# Antibody Fv variants against RuvB

The target is the bacterial Holliday junction ATP-dependent DNA helicase RuvB.

Target sequence: MDRQILCVLMDKFGGGPVGAASLAVAVGEERQTLEEVHEPYLIQIGFLKRTPQGRVATPHAFKHLGKPLTTGTDQPRLL

Starting heavy (HC) and light (LC) chains, each numbered sequentially: VH: QVQLVQSGAEVKKPGSSVKVSCKASGYTYANFRINWVRQAPGQGLEWMGRVVLYSGFTDYAEKFKKRVTITADKSTSTAYMELSSLRSEDTAVYYCARNKYGSKGLAYWGQGTLVTVSS VL: EIVLTQSPDFQSVTPKEKVTITCSANSAVDGVYWYQQKPDQSPKLWVHGDNKLESGVPSRFSGSGSGTDFTLTINSLEAEDAATYYCHHIDDYSSTFGGGTKVEIK

This is the structural model for those sequences.
Amino acid sequence: MDRQILCVLMDKFGGGPVGAASLAVAVGEERQTLEEVHEPYLIQIGFLKRTPQGRVATPHAFKHLGKPLTTGTDQPRLL
Amino acid sequence: QVQLVQSGAEVKKPGSSVKVSCKASGYTYANFRINWVRQAPGQGLEWMGRVVLYSGFTDYAEKFKKRVTITADKSTSTAYMELSSLRSEDTAVYYCARNKYGSKGLAYWGQGTLVTVSS
Amino acid sequence: EIVLTQSPDFQSVTPKEKVTITCSANSAVDGVYWYQQKPDQSPKLWVHGDNKLESGVPSRFSGSGSGTDFTLTINSLEAEDAATYYCHHIDDYSSTFGGGTKVEIK
């Protein structure tokens, strides 16, 4: 489930930002389960951030799932 | 720095198709979406759709859904917008635009591509 | 479907005076983004509805509002601020622009 959440976030929403309701529907999970069961762990290990504009996958999550990063000046810091 | 460079202006006949390219450079991650926005002469901005550059996943505006195809080639960092069955009212400047990491706002814009549809 | 209505469509304003532009949504939204566009140029992301200014944007610009009503303010209009301003709402599957507000120097 946790890997599936990150893959959906990256592949359908470009890594976010995306709302919790939209992410839950895209994953096939209830919003409360996503927010209370899955997200706390993903946030703790530095793969997910909650922002005012929605959920965002971190560059660390992209690297962990073997999704390529590209070069340039628009670089978020890895955690 | 991030740049979006679009293909050149085109003149098309009604009923034909046009394919506009948008090459992205100067970025370090694949988690953004290329948006397509058009502007008819003297008119406002109109969102057409977007593509996740890395995965090719798309969202379309309902108005354009049956006539527009948006694609991406991640190996060249290029997005494409193809509009079919052109009409004179499709005459517009077509922009590509993308967000910054962690934000939804369209912080980076291409130079625009004028598409003129005339009989 | 979200519809954004900007008001006014057009303002002619004396230099140094205050400009107020409104953007109203037909249902509550989490925020809007403001763009500045000058003739024959691409739009530029300018101000966020939560009053975050993009880099290089003068402090005379501010954004405010929540829910359905958002405002872009120019406290003291300068000649270089003459442009068309658009509000923009982005949701997870689509987006919508307001109709634009043209601001010119009287």

All structures and outcomes here are computed predictions, not laboratory measurements.

## Around target Phe13

Q: Is HC Thr28→Ile, HC Arg33→Lys and LC Tyr93→Pro predicted to give the target a stronger partner than the starting design?

A: No, a far weaker one. Originally, HC Thr28 hydrogen-bonds backbone to backbone with target Thr70, while HC Arg33 and LC Tyr93 lie against target Phe13. The mutant cannot be placed reliably, so no single change can be blamed.

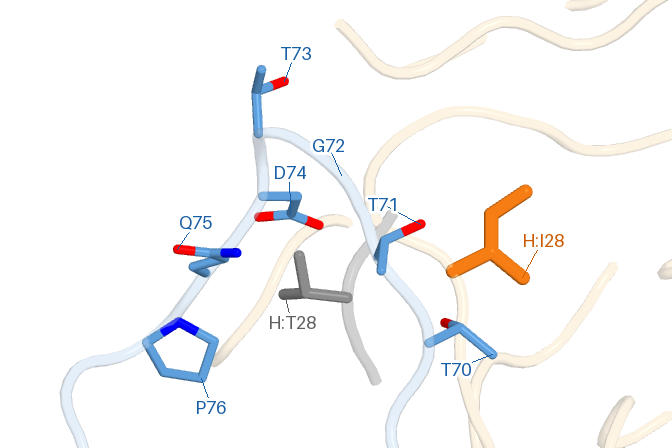
HC Thr28→Ile is overlaid on the earlier pose near target Thr70, with the old side chain gray, the new one orange and target residues blue. Here and below, any dashes link polar atoms that lie close in one sampled model; the discussion ignores those that don't recur across predictions.

Q: Would the HC Arg33→Glu, Val52→Pro and Ser103→Leu mutant be expected to outcompete the running best, still the starting design?

A: No, it would plausibly lose by a wide margin. HC Arg33 and Val52 cover target Phe13 and Gly14, and HC Ser103 grazes target Pro17. Proline might distort CDR2, but the mutant's placement is too uncertain to tell.

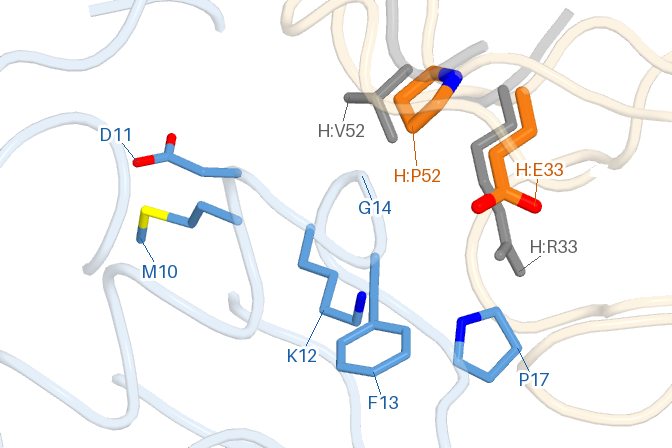
HC Val52→Pro and Arg33→Glu are shown near target Phe13 and Gly14.

## HC CDR3 and target Val56 to Pro59

Q: Which word fits the predicted binding with HC Tyr101→Asp and LC Tyr93→Phe: stronger or weaker?

A: Weaker. HC Tyr101 rests against target Val56 and Pro59 and hydrogen-bonds to the backbone of target Ala57. Aspartate keeps none of this, probably being too short and charged for that nonpolar patch. LC Phe93 still meets target Phe13 and Ser22, making the HC change the likelier cause.

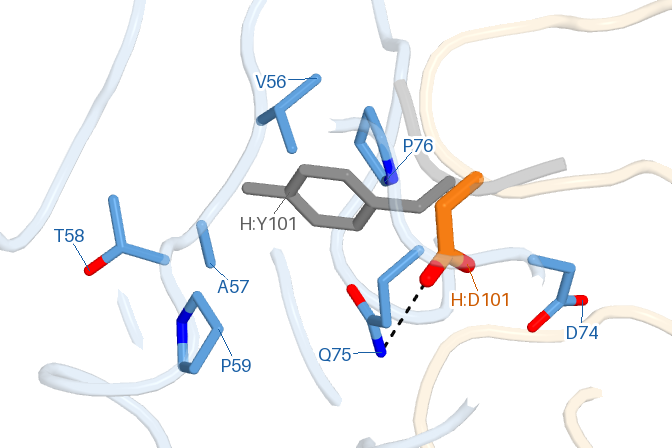
HC Tyr101→Asp is shown with target Val56, Ala57 and Pro59.

Q: With HC Thr28→Leu, Tyr29→Lys and Tyr101→Leu, would the modelled antibody lose grip on the target?

A: Yes, its grip would loosen. The backbone bond from HC position 28 to target Thr70 disappears, as do the faint contacts of HC position 29. HC Leu101 only brushes target Leu69, hinting that a greasy side chain cannot simply replace the ring.

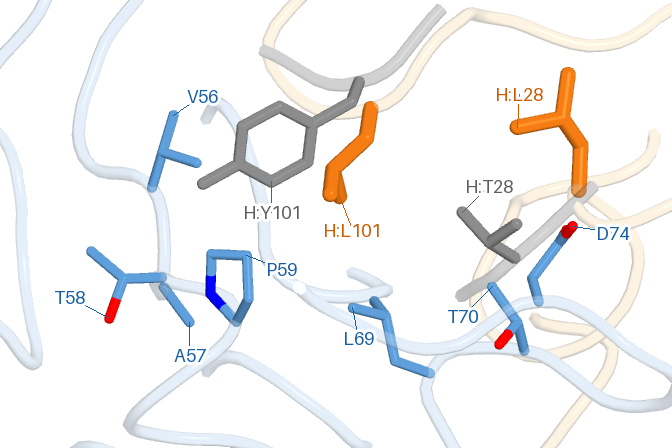
HC Tyr101→Leu and Thr28→Leu are shown with target Val56, Pro59, Leu69 and Thr70.

Q: Does HC Tyr101→Phe with LC Tyr33→Trp give the target a stronger predicted partner than the running best?

A: No, a roughly equivalent one, so neither change is kept. HC Phe101 gives up target Val56 and the Ala57 hydrogen bond but lies against target Pro59 and Phe62. LC Trp33 loses tyrosine's hydrogen bond to target Gln53. The retained ring at HC 101 may explain why these losses are tolerated.

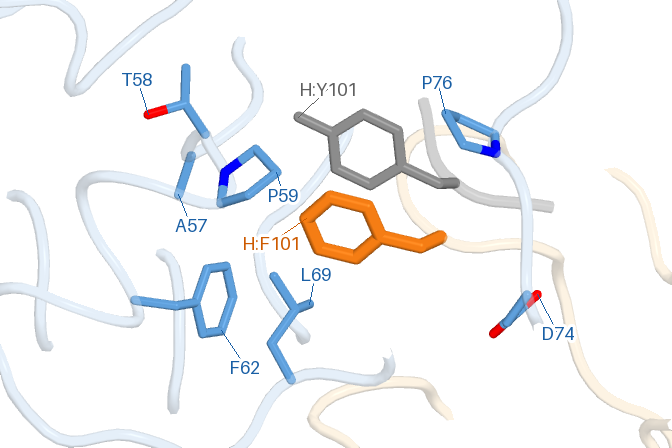
HC Tyr101→Phe is shown with target Ala57, Pro59 and Phe62.

## Across the HC loops

Q: Would the HC Thr28→Trp, Val52→Asp and Gly102→Val mutant be expected to outcompete the running best?

A: No, it would probably lose badly. No dependable binding arrangement emerges. Aspartate puts a charge where valine meets target Gly14, and the new valine adds bulk where glycine skims target Pro17 and Val56. Either could hurt, as could the large tryptophan.

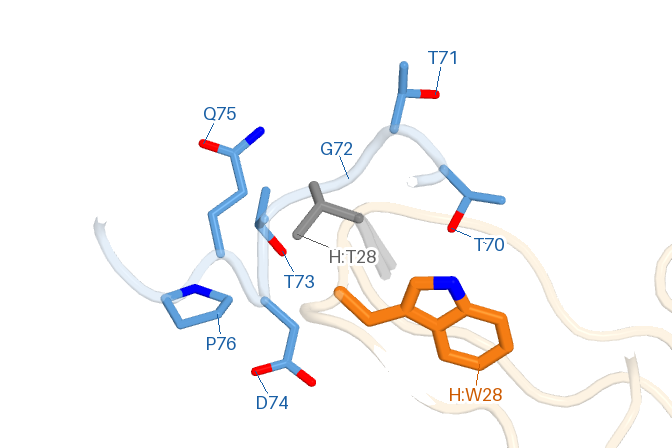
HC Thr28→Trp is overlaid on the earlier pose beside target Thr70 to Asp74.

Q: Stronger or weaker: what is predicted for HC Tyr27→Met, Thr28→His and Val52→Tyr?

A: Much weaker. Beforehand, HC Tyr27 and Thr28 sit along the target loop around Thr70, and HC Val52 meets target Gly14. Tyrosine may be too large there, though the mutant has no trustworthy pose to confirm it.

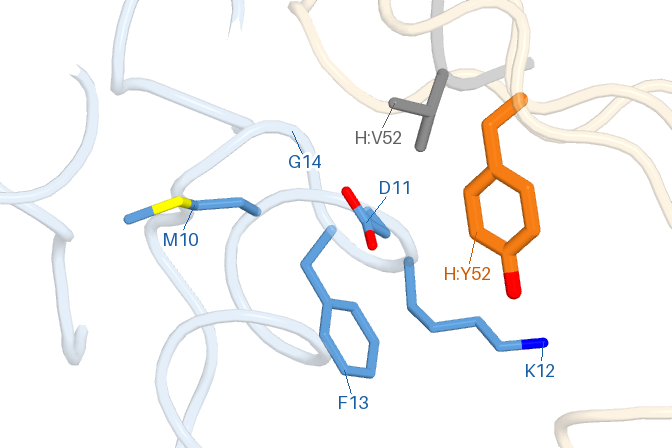
HC Val52→Tyr is shown near target Asp11 to Gly14.

Q: Would HC Phe57→Met with Tyr101→Gly be predicted to loosen the antibody's grip?

A: Yes, it would loosen. The changes remove two rings, one against target Lys12 and one against target Val56 and Pro59. Lost packing is a reasonable guess, but the new contacts cannot be established.

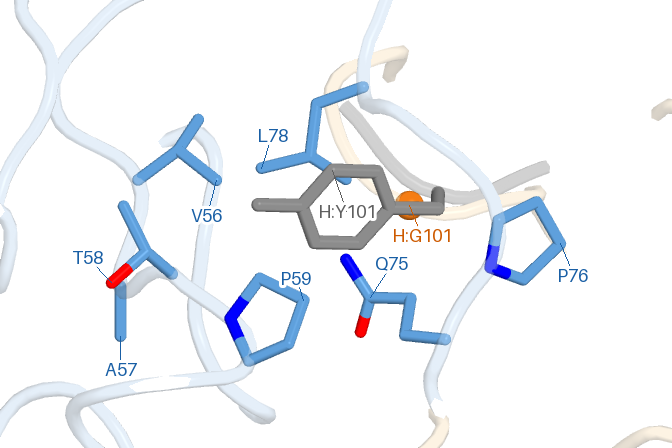
HC Tyr101→Gly is shown with target Val56, Ala57 and Pro59.

## Along HC CDR3

Q: Is HC Lys104→Arg with LC His48→Tyr predicted to give the target a stronger partner than the running best?

A: Yes, a stronger partner, and it becomes the running best. Like lysine, HC Arg104 lies against target Pro17 and hydrogen-bonds to the backbone of target Gln53, though its other Gln53 contacts lapse. LC position 48, in the framework, shows no consistent contact in this comparison. The contacts do not explain the gain.

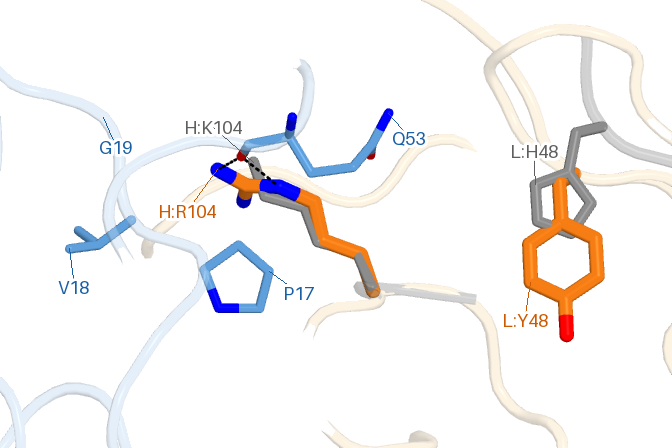
HC Lys104→Arg and LC His48→Tyr are shown in a view including target Pro17 and Gln53.

Q: Would adding HC Tyr29→Ile, Lys100→Tyr and Tyr108→Lys be expected to outcompete the running best?

A: Yes, plausibly it would, and all three are carried forward. HC Ile29 now nestles against target Pro68, and HC Tyr100 spreads over target Asp74, Gln75 and Pro76, where lysine only grazed Asp74. HC position 108 stays marginal. Both new contacts offer nonpolar surface to a proline-containing loop, which may account for the gain, though neither is tested alone.

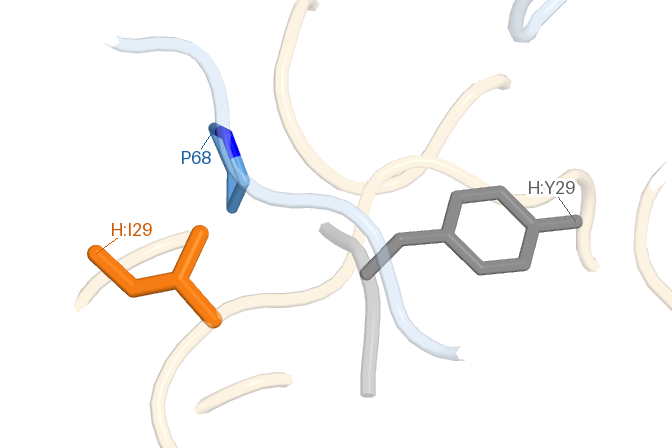
HC Tyr29→Ile is shown beside target Pro68, with the old binder overlaid on the new pose.

Q: Which word suits the computed binding with HC Gly102→Tyr and LC Asp30→Gln: stronger or weaker?

A: Weaker, by a lot. Both original residues make only glancing contact, HC Gly102 near target Pro17 and Val56, and LC Asp30 near target Gln53. The mutant finds no convincing placement, perhaps because glycine leaves no space for a ring.

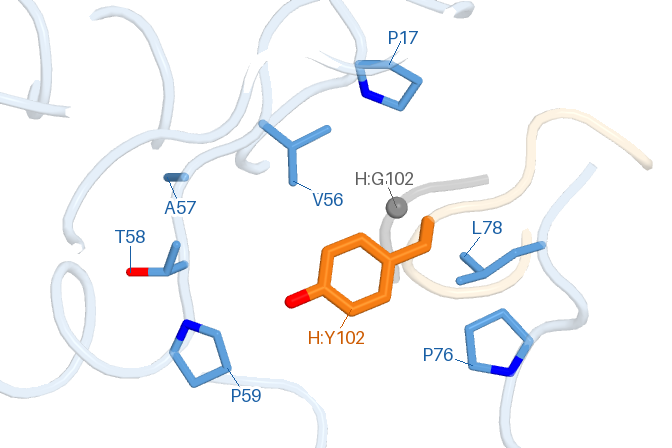
HC Gly102→Tyr is shown near target Pro17 and Val56.

Q: If HC Tyr54→Val and Gly102→Ile were made, would the predicted grip slacken?

A: Yes, greatly. The mutant's position on the target is unresolved. Valine removes the ring that lies against target Pro68, while branched isoleucine may crowd or stiffen CDR3.

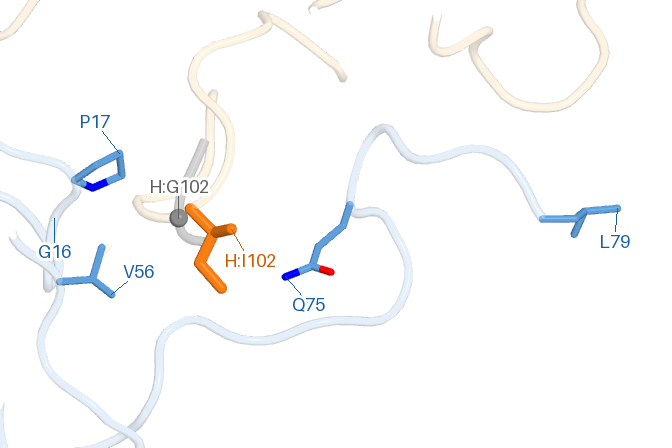
HC Gly102→Ile is shown near target Pro17 and Val56.

## Around target Gly14 and Pro17

Q: Do HC Tyr27→Val, HC Arg33→Pro and LC Tyr48→His give the target a stronger predicted partner than the running best?

A: Yes, a stronger one, which becomes the running best. HC Pro33 sits against target Gly14, where arginine had met Phe13, and HC Asn31 gains hydrogen bonds involving target Pro68 and Thr70. These may outweigh the losses: HC position 27 lets go of target Thr70 and Asp74, and LC positions 48 and 50 release target Arg77, breaking a salt bridge. Compact proline may let CDR1 settle closer, but its contribution is not isolated.

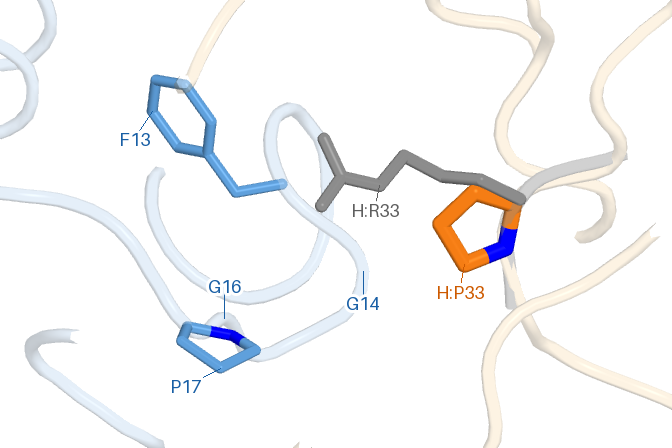
HC Arg33→Pro is shown with target Phe13 and Gly14.

Q: Would a mutant with HC Asn31→Val, HC Pro33→Ile and LC Asp92→Tyr be expected to outcompete the running best?

A: No, it would plausibly lose heavily. All three new side chains find packing: HC Val31 reaches target Met10 and Phe62, and HC Ile33 and LC Tyr92 reach target Phe13. However, HC Asn31's hydrogen bonds to target Pro68 and Thr70 vanish, as do LC Asp92's to target Gly19 and Ser22. Extra nonpolar contact apparently cannot repay those polar links.

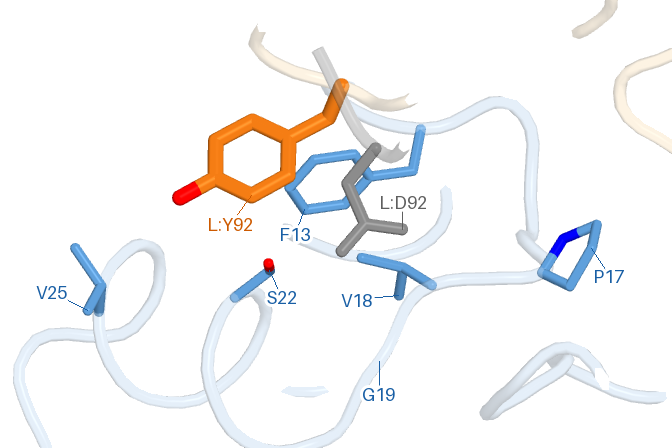
LC Asp92→Tyr is shown with target Phe13, Val18, Gly19 and Ser22.

Q: Stronger or weaker: how is the HC Val52→Tyr and Gly102→Arg mutant predicted to bind?

A: Far weaker. Large side chains replace small ones facing target Gly14 and Pro17. Crowding would fit the earlier results at these positions, although no reliable complex is available to show it.

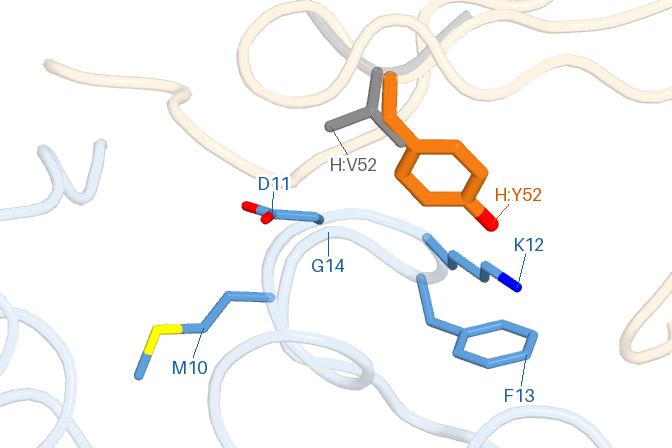
HC Val52→Tyr is overlaid on the earlier pose near target Asp11 to Gly14.

Q: Would HC Tyr54→Lys, Arg98→Ile and Gly102→Leu cost the modelled antibody its grip?

A: Yes, its grip would loosen sharply. The changes remove the ring against target Pro68, the charge paired with target Asp74 and the glycine near target Pro17. With the resulting pose uncertain, their effects cannot be separated.

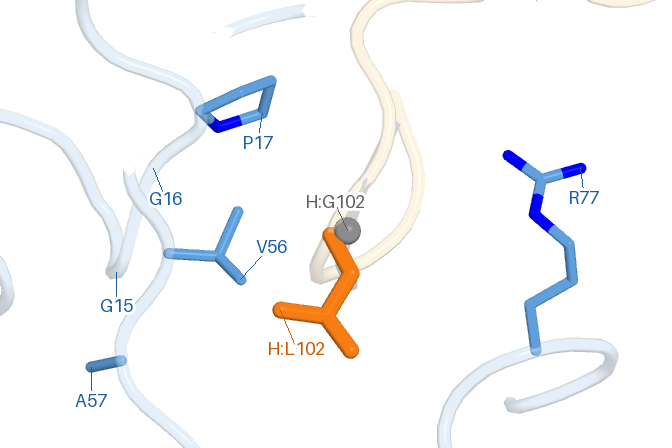
HC Gly102→Leu is shown near target Pro17 and Val56.

## The whole interface

The overall best carries HC Tyr27→Val, Tyr29→Ile, Arg33→Pro, Lys100→Tyr, Lys104→Arg and Tyr108→Lys, with LC position 48 back to histidine. Its interface is modelled with confidence, and it is predicted to bind far better than the start.

Its sequences are: VH: QVQLVQSGAEVKKPGSSVKVSCKASGVTIANFPINWVRQAPGQGLEWMGRVVLYSGFTDYAEKFKKRVTITADKSTSTAYMELSSLRSEDTAVYYCARNYYGSRGLAKWGQGTLVTVSS VL: EIVLTQSPDFQSVTPKEKVTITCSANSAVDGVYWYQQKPDQSPKLWVHGDNKLESGVPSRFSGSGSGTDFTLTINSLEAEDAATYYCHHIDDYSSTFGGGTKVEIK

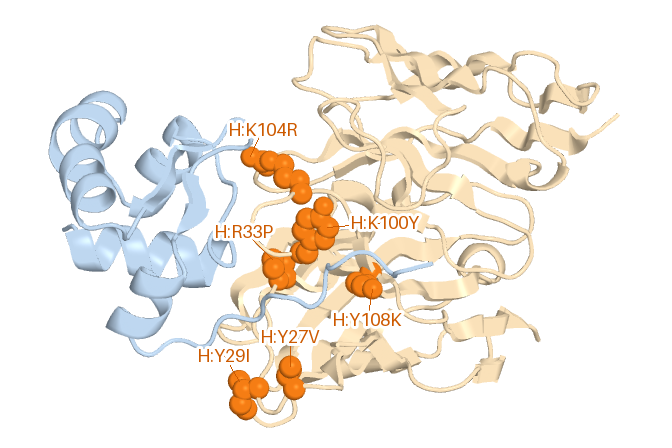
The whole final complex is shown with the target pale blue, the binder pale orange and side chains that differ from the start as orange spheres.

The predictions favor an aromatic ring at HC 101 against target Val56 and Pro59, and nonpolar surface along the target loop from Pro68 to Asp74, supplied by HC Ile29, Phe32, Tyr54 and Tyr100. They favor compact HC Pro33 and Val52 against target Gly14, with rings at HC 57 and LC 93 meeting target Lys12 and Phe13.

The favored design also keeps polar anchors: HC Asn31 to target Pro68 and Thr70, HC Ser55 to target Asp11, HC Arg98 to target Asp74, HC Arg104 to target Gln53, and LC Asp92 to target Gly19 and Ser22.

The predictions argue against trading hydrogen bonds at HC 31 and LC 92 for bulk, removing the ring at HC 101, or replacing HC Gly102, Val52 or Thr28. Because every mutant combines changes, these are recurring or likely patterns rather than isolated effects.